Q: What surface does the nanobody cover on this target, a DUF2004 domain-containing protein from unclassified Bacteroidota?

A: It covers a face of strands and their adjoining loops, rich in acidic and aromatic side chains. All structures and outcomes here are computed predictions, with no binding measured.

Q: Here are the sequences, each numbered sequentially rather than by an antibody scheme.

Target: MEIKVKNGIDNLLFGASRELVEKTLGKFDKEYFDDDGNILYQYNKLKLTLTFYKDEGFKLAYIQCSSNEITLFGEKIIGKDLEGVFKLLEEKEISDFEYEDYDSFETYTNEDNWLVLNIEYGEVNEIEIGVIINDDDEYEWKV

Starting nanobody: EVQLVESGGGVVQPGGSLRLSCVASRIRRSLLYAAWYRQTPGNQRDWLATIRLGGRKYYADSVKGRFTVSRDNAKNTVYLQMNSLRPEDTALYYCRDKRRGYWGQGTLVTVSS

Folding the sequences together gives this model.
């Protein structure tokens, strides 16, 4: 299962309908709404959370994954030390991360690719990617 | 450029509540990744709460359970609901557009009897 920066996960692209996601991944384990009215699907075995934006007709817009089987640029990154992950990302010309410290964990965010690394104890424990918002503040849907 | 305007500050009694708003002008969706900070004189800005693009929310320990960040994407607005206010919450409160790094001008909150 491969995170595709700017695009989605495997063959599920940003902009996919909830129906297409369920056809592709099967029934979610949990569905809930956030405070913005977006729908979130949880897939427990995949350790995957998918967010569908209400204001965009519930298109797939955000992906969070903590599975140690997930790959980024062909490499497993969950549980790896941060320095090793940054070397990989630099080789793919992904740099310039904004650091944030939330006391119990840390994040590094690359805005150009909307890629977030969640860090605990010096290791990557979760990855987030989102649909790109261009210079006109429009979503760059892939479907 | 994004221009951020905070509002909703004022004077309130201890134990009271206030709702702060942060409106981004000129462009839509610029507050999909936003944070709230506060500053007292002579100190650095303290991070309070973040709402991320996916809707995930994070809070500083000092405000957990009392403060709630939320947003209304249709209005390009981020809110900070502040409950159970204490005198030590007296500060200038700022929102920040985390996508572009811009700050608002701040809104003053005073908690005093």
């Amino acid at each position: 299962m491969e995170i595709k920066v700017k695009n989605g996960i495997d063959n599920l692209l940003f902009g996919a309908s909830r129906e297409l996601v369920e056809k592709t991944l099967g029934k979610f384990d949990k569905e809930y709404f956030d405070d913005d009215g977006n729908i979130l699907y949880q897939y427990n075995k995949l350790k995957l959370t998918l967010t569908f934006y209400k204001d965009e007709g519930f298109k797939l817009a955000y992906i969070q994954c903590s599975s140690n089987e997930i790959t980024l640029f062909g490499e497993k990154i969950i549980g790896k030390d941060l320095e090793g992950v940054f070397k990989l990302l630099e080789e793919k010309e992904i740099s310039d991360f904004e650091y944030e410290d939330y006391d119990s964990f840390e994040t590094y965010t690359n805005e150009d690719n909307w890629l977030v690394l969640n860090i605990e104890y010096g290791e990557v424990n979760e990855i987030e990617i989102g649909v790109i918002i261009n210079d006109d503040d429009e979503y760059e849907w892939k479907v | 450029e994004v221009q951020l305007v905070e509002s909703g500050g004022g004077v309130v009694q201890p134990g009271g509540s206030l709702r702060l708003s942060c409106v981004a002008s000129r462009i839509r969706r610029s507050l999909l990744y936003a944070a709230w900070y506060r500053q007292t004189p002579g100190n650095q800005r303290d991070w309070l709460a973040t709402i991320r693009l996916g809707g995930r929310k994070y809070y500083a320990d000092s405000v957990k359970g009392r403060f709630t960040v939320s947003r209304d994407n249709a209005k390009n607005t981020v809110y900070l609901q502040m409950n159970s206010l204490r005198p030590e919450d007296t500060a200038l409160y700022y929102c920040r557009d985390k996508r572009r790094g811009y700050w608002g001008q701040g809104t003053l909150v005073t908690v005093s009897s």

What does K57A in the binder's CDR2 do?

A: It scores level with the start, which stays the running best. The salt bridge to target D35 disappears and the pose shifts, trading other contacts too. That bridge seems dispensable.

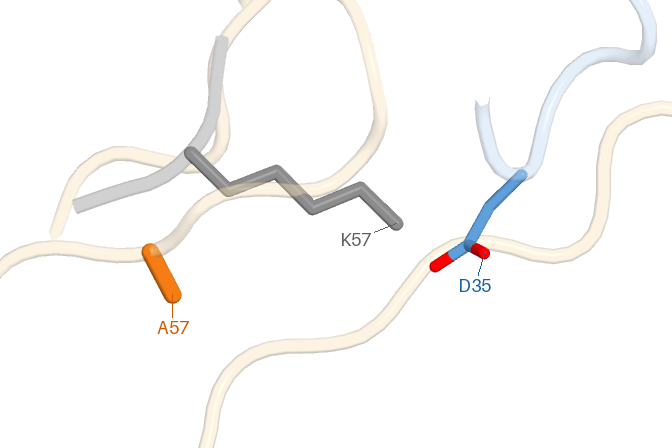
K57A near target D35, with the old side chain gray, the new one orange and target residues blue. Dashes in these pictures mark polar contacts in a single prediction; the text follows the consensus of the predictions, so the two can differ.

Q: And L32E, in CDR1?

A: This design scores above the start and becomes the running best. Leucine has no steady partner, whereas glutamate, in a shifted pose, hydrogen-bonds to target Y53 and Y139 and rests against the Y53 ring. Tyrosine hydroxyls are good donors to a carboxylate, which may explain why an acid suits this spot on an acidic target.

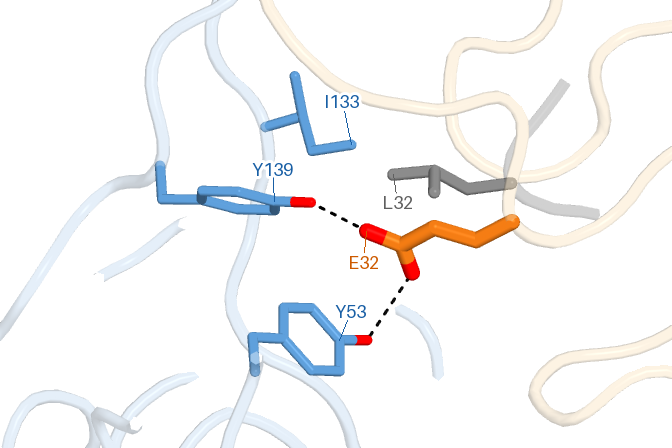
L32E with target Y53, I133 and Y139.

Q: With E32 carried forward, what about R99P in CDR3?

A: It scores far below the running best. Arginine lies against target W114 and I133 and hydrogen-bonds to target Y53 and the V131 backbone. With proline, no reliable pose emerges. It lacks arginine's reach and donors, and may also distort the loop.

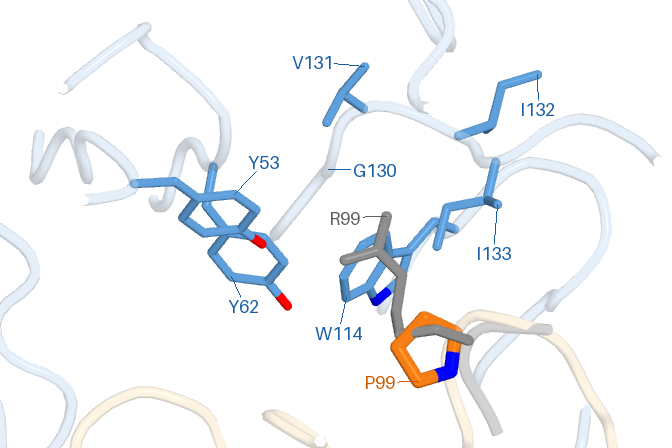
R99P with target Y53, W114, V131 and I133.

Q: How does R29Q in CDR1 fare?

A: It ties with the running best and is not kept. Arginine's salt bridge to target E56 goes, but glutamine retains contact with target Y139 and hydrogen-bonds to the target's D137 backbone, apparently an even exchange.

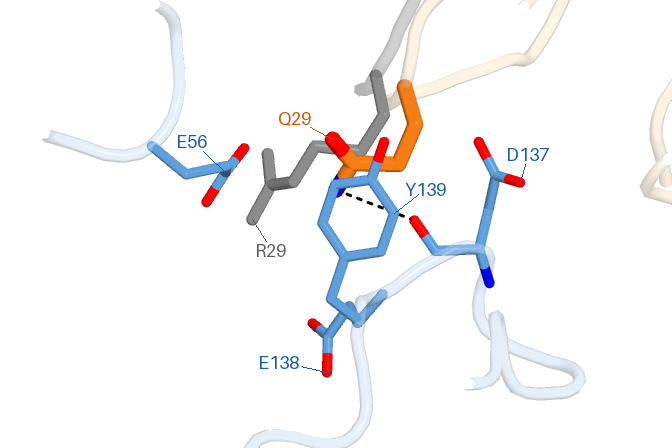
R29Q with target E56, D137, E138 and Y139.

Q: What happens with R99F?

A: The design scores below the running best. Phenylalanine sits against target T109, E111 and W114 but makes neither of arginine's hydrogen bonds, and binder E32 loses its hold on target Y53. An aromatic ring seems a poor replacement for the polar tip.

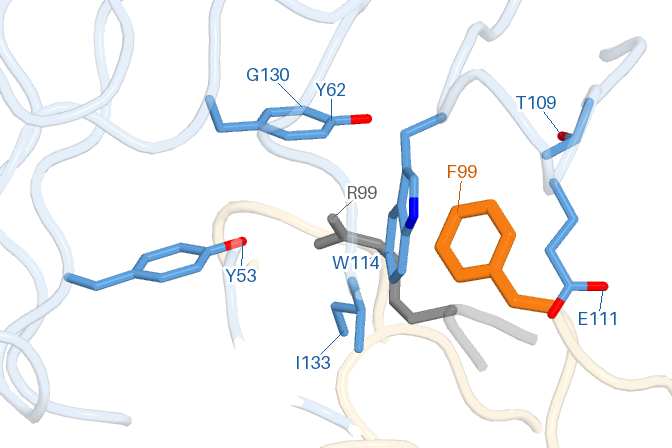
R99F with target T109, E111 and W114.

Q: And R99K?

A: This one scores about the same, so arginine stays. Lysine gives up the bond to target Y53 but still lies along target W114 and bonds to the target's V131 backbone. A long chain ending in a positive donor may be what counts.

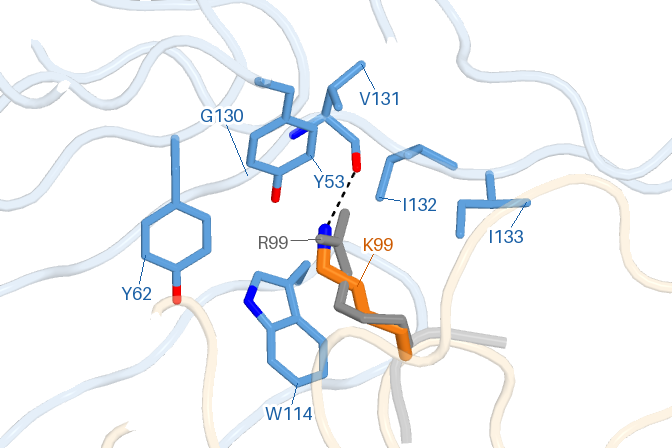
R99K with target Y53, W114 and V131.

Q: What does G54K do in CDR2?

A: It scores far below the running best. Glycine's backbone hydrogen-bonds to target D36, while the lysine design has no dependable placement. Despite the nearby acids, there may be too little room, or the loop may need glycine's flexibility.

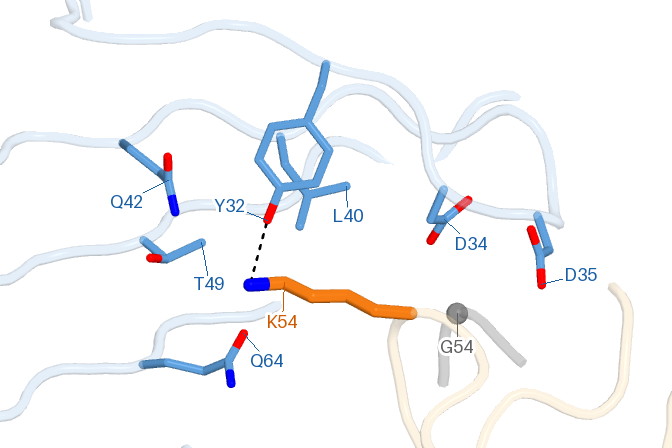
G54K with target D34, D35, L40 and Q64.

Q: What about E32I?

A: Isoleucine scores far below the glutamate of the running best. It only grazes target Y53 and Y139, losing both hydrogen bonds, and binder R99 also lets go of target Y53. Together with leucine, this suggests the site rewards an acceptor over a hydrophobic group.

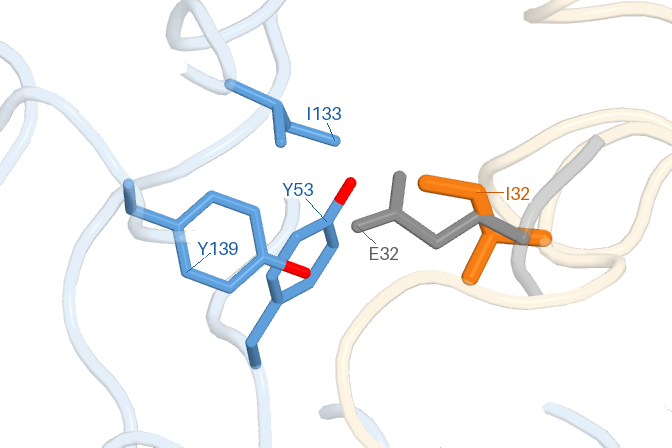
E32I with target Y53, I133 and Y139.

Q: How does R99L compare?

A: It scores below the running best. Leucine preserves the contacts with target W114 and I133 but cannot bond to the target's V131 backbone or Y53. Hydrophobic contact alone appears insufficient.

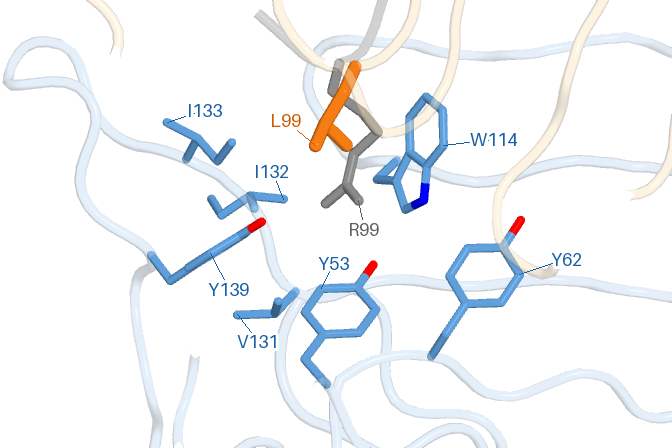
R99L with target W114, V131 and I133.

Q: And R99G?

A: The design scores below the running best. Without a side chain, arginine's hydrogen bonds vanish and target W114 and I133 are scarcely reached, consistent with a need for both length and a donor.

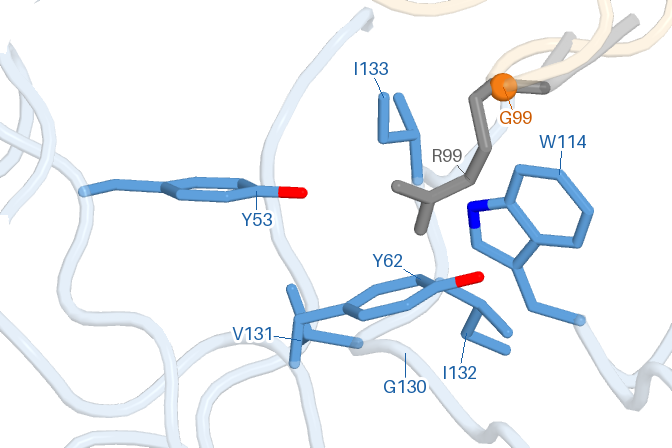
R99G with target W114, V131 and I133.

Q: What comes of G55S in CDR2?

A: It scores above the running best and takes its place. Glycine just brushes target D35, and serine just brushes target D35 and D36. Binder W47 gains contact with target E100, but these small changes do not clearly explain the gain.

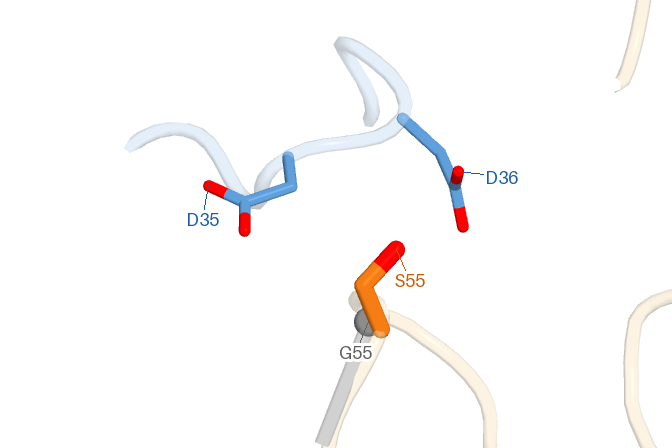
G55S with target D35 and D36.

Q: With E32 and S55 in place, what does R28I do in CDR1?

A: This design scores below the running best. Arginine forms a salt bridge with target E138, leans on target D137 and bonds to it through the binder's backbone. Isoleucine holds none of these contacts, probably being too short and nonpolar for this acidic loop.

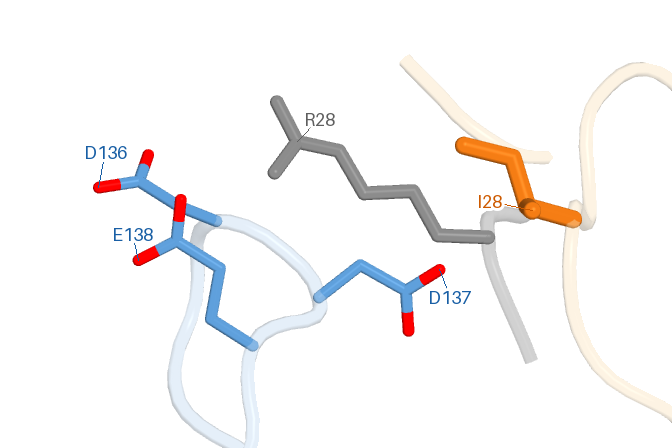
R28I with target D136, D137 and E138.

Q: And R28P?

A: It scores far below the running best. The same contacts with target D137 and E138 disappear, and binder K98 loses target E111 and W114. Proline's constrained backbone may reshape CDR1, adding to the cost of removing arginine.

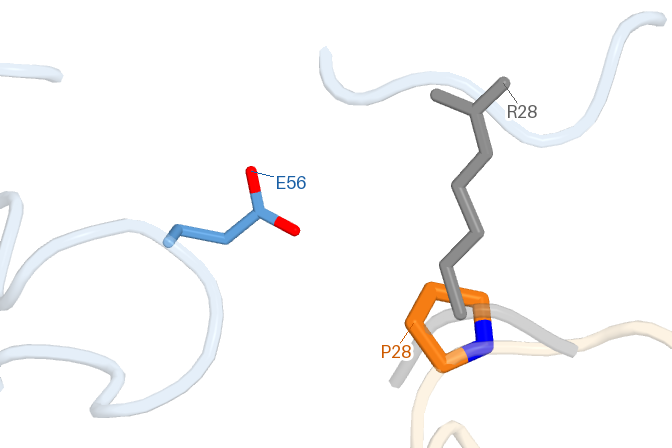
R28P with target E56, the old binder laid onto the new pose.

Q: How about Y58P in CDR2?

A: Proline here scores far below the running best. Tyrosine nestles against target Y102 and F105, while proline reaches only Y102. Binder W47 and T50 also lose target E100, so the cost may reflect both the missing ring and a disturbed backbone.

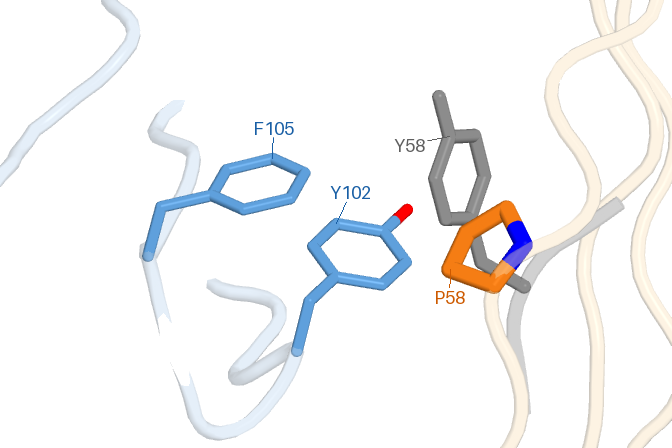
Y58P with target Y102 and F105.

Q: What does R26H in CDR1 change?

A: The design scores on a par with the running best and is not kept. Both side chains make only glancing contact with target D137, so this position seems peripheral.

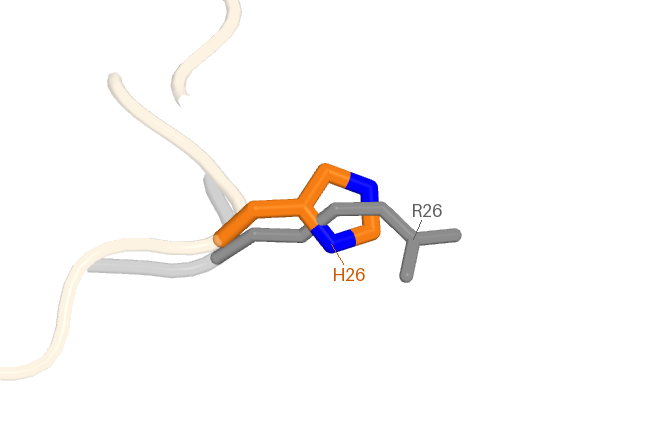
R26H, with no target residue close enough to draw.

Q: And G54S?

A: It scores below the running best. Glycine's backbone bond to target D36 gives way to a serine hydrogen bond with target D34, and binder W47 loses target E100. As with lysine, restricted space or backbone geometry may favor glycine.

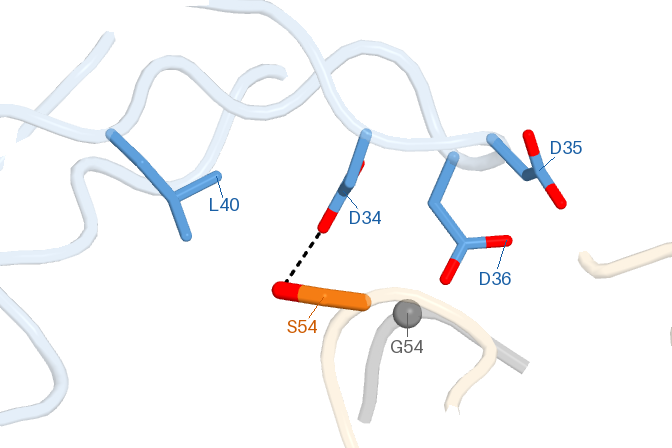
G54S with target D34, D35, D36 and L40.

Q: What about L53V in CDR2?

A: Valine scores above the running best and is kept. Leucine touches target Y53 and Y62, whereas valine fits against target T51 and Y62. Binder Y37 gains a hydrogen bond to target E100, and binder R52 one to target N118. The smaller side chain may let the loop settle differently, though there are losses too, including binder G54's bond to target D36.

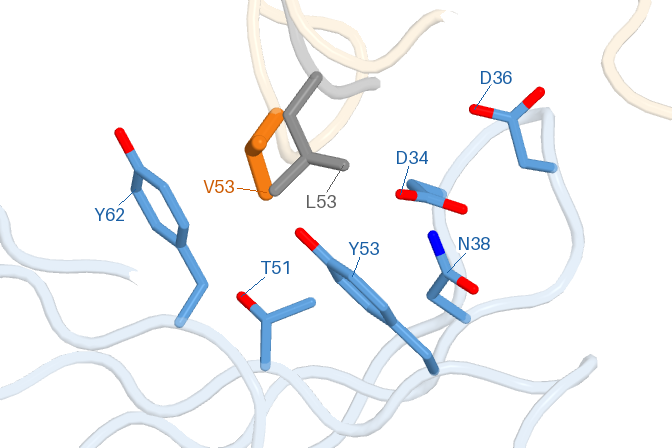
L53V with target T51, Y53 and Y62.

Q: Which design is best overall?

A: The one carrying L32E/L53V/G55S, which scores far above the start and has a confidently predicted interface.

Final nanobody: EVQLVESGGGVVQPGGSLRLSCVASRIRRSLEYAAWYRQTPGNQRDWLATIRVGSRKYYADSVKGRFTVSRDNAKNTVYLQMNSLRPEDTALYYCRDKRRGYWGQGTLVTVSS

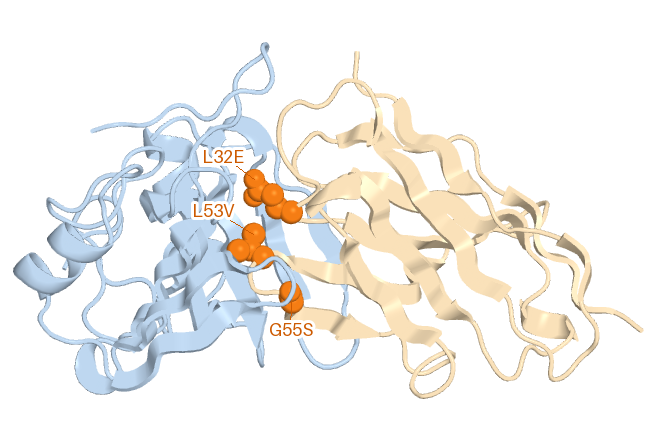
The final complex, target pale blue and binder pale orange, with side chains that differ from the start as orange spheres.

Q: What does this target want from a binder?

A: The predictions favor an acceptor, glutamate, at binder position 32, facing target Y53 and Y139. At binder 99 they favor arginine or lysine, lying along target W114 and bonding to the target's V131 backbone. Binder R28 suits the acidic loop at target D137 and E138. In the binder's CDR2, they favor compact valine at 53, glycine at 54, serine at 55, and tyrosine at 58 against target F105.

Positive charge is not equally useful everywhere: binder positions 26, 29 and 57 each give it up with little predicted effect. The predictions weigh against proline at binder 28, 58 or 99, the nonpolar residues tried at 28, 32 and 99, and either lysine or serine at 54.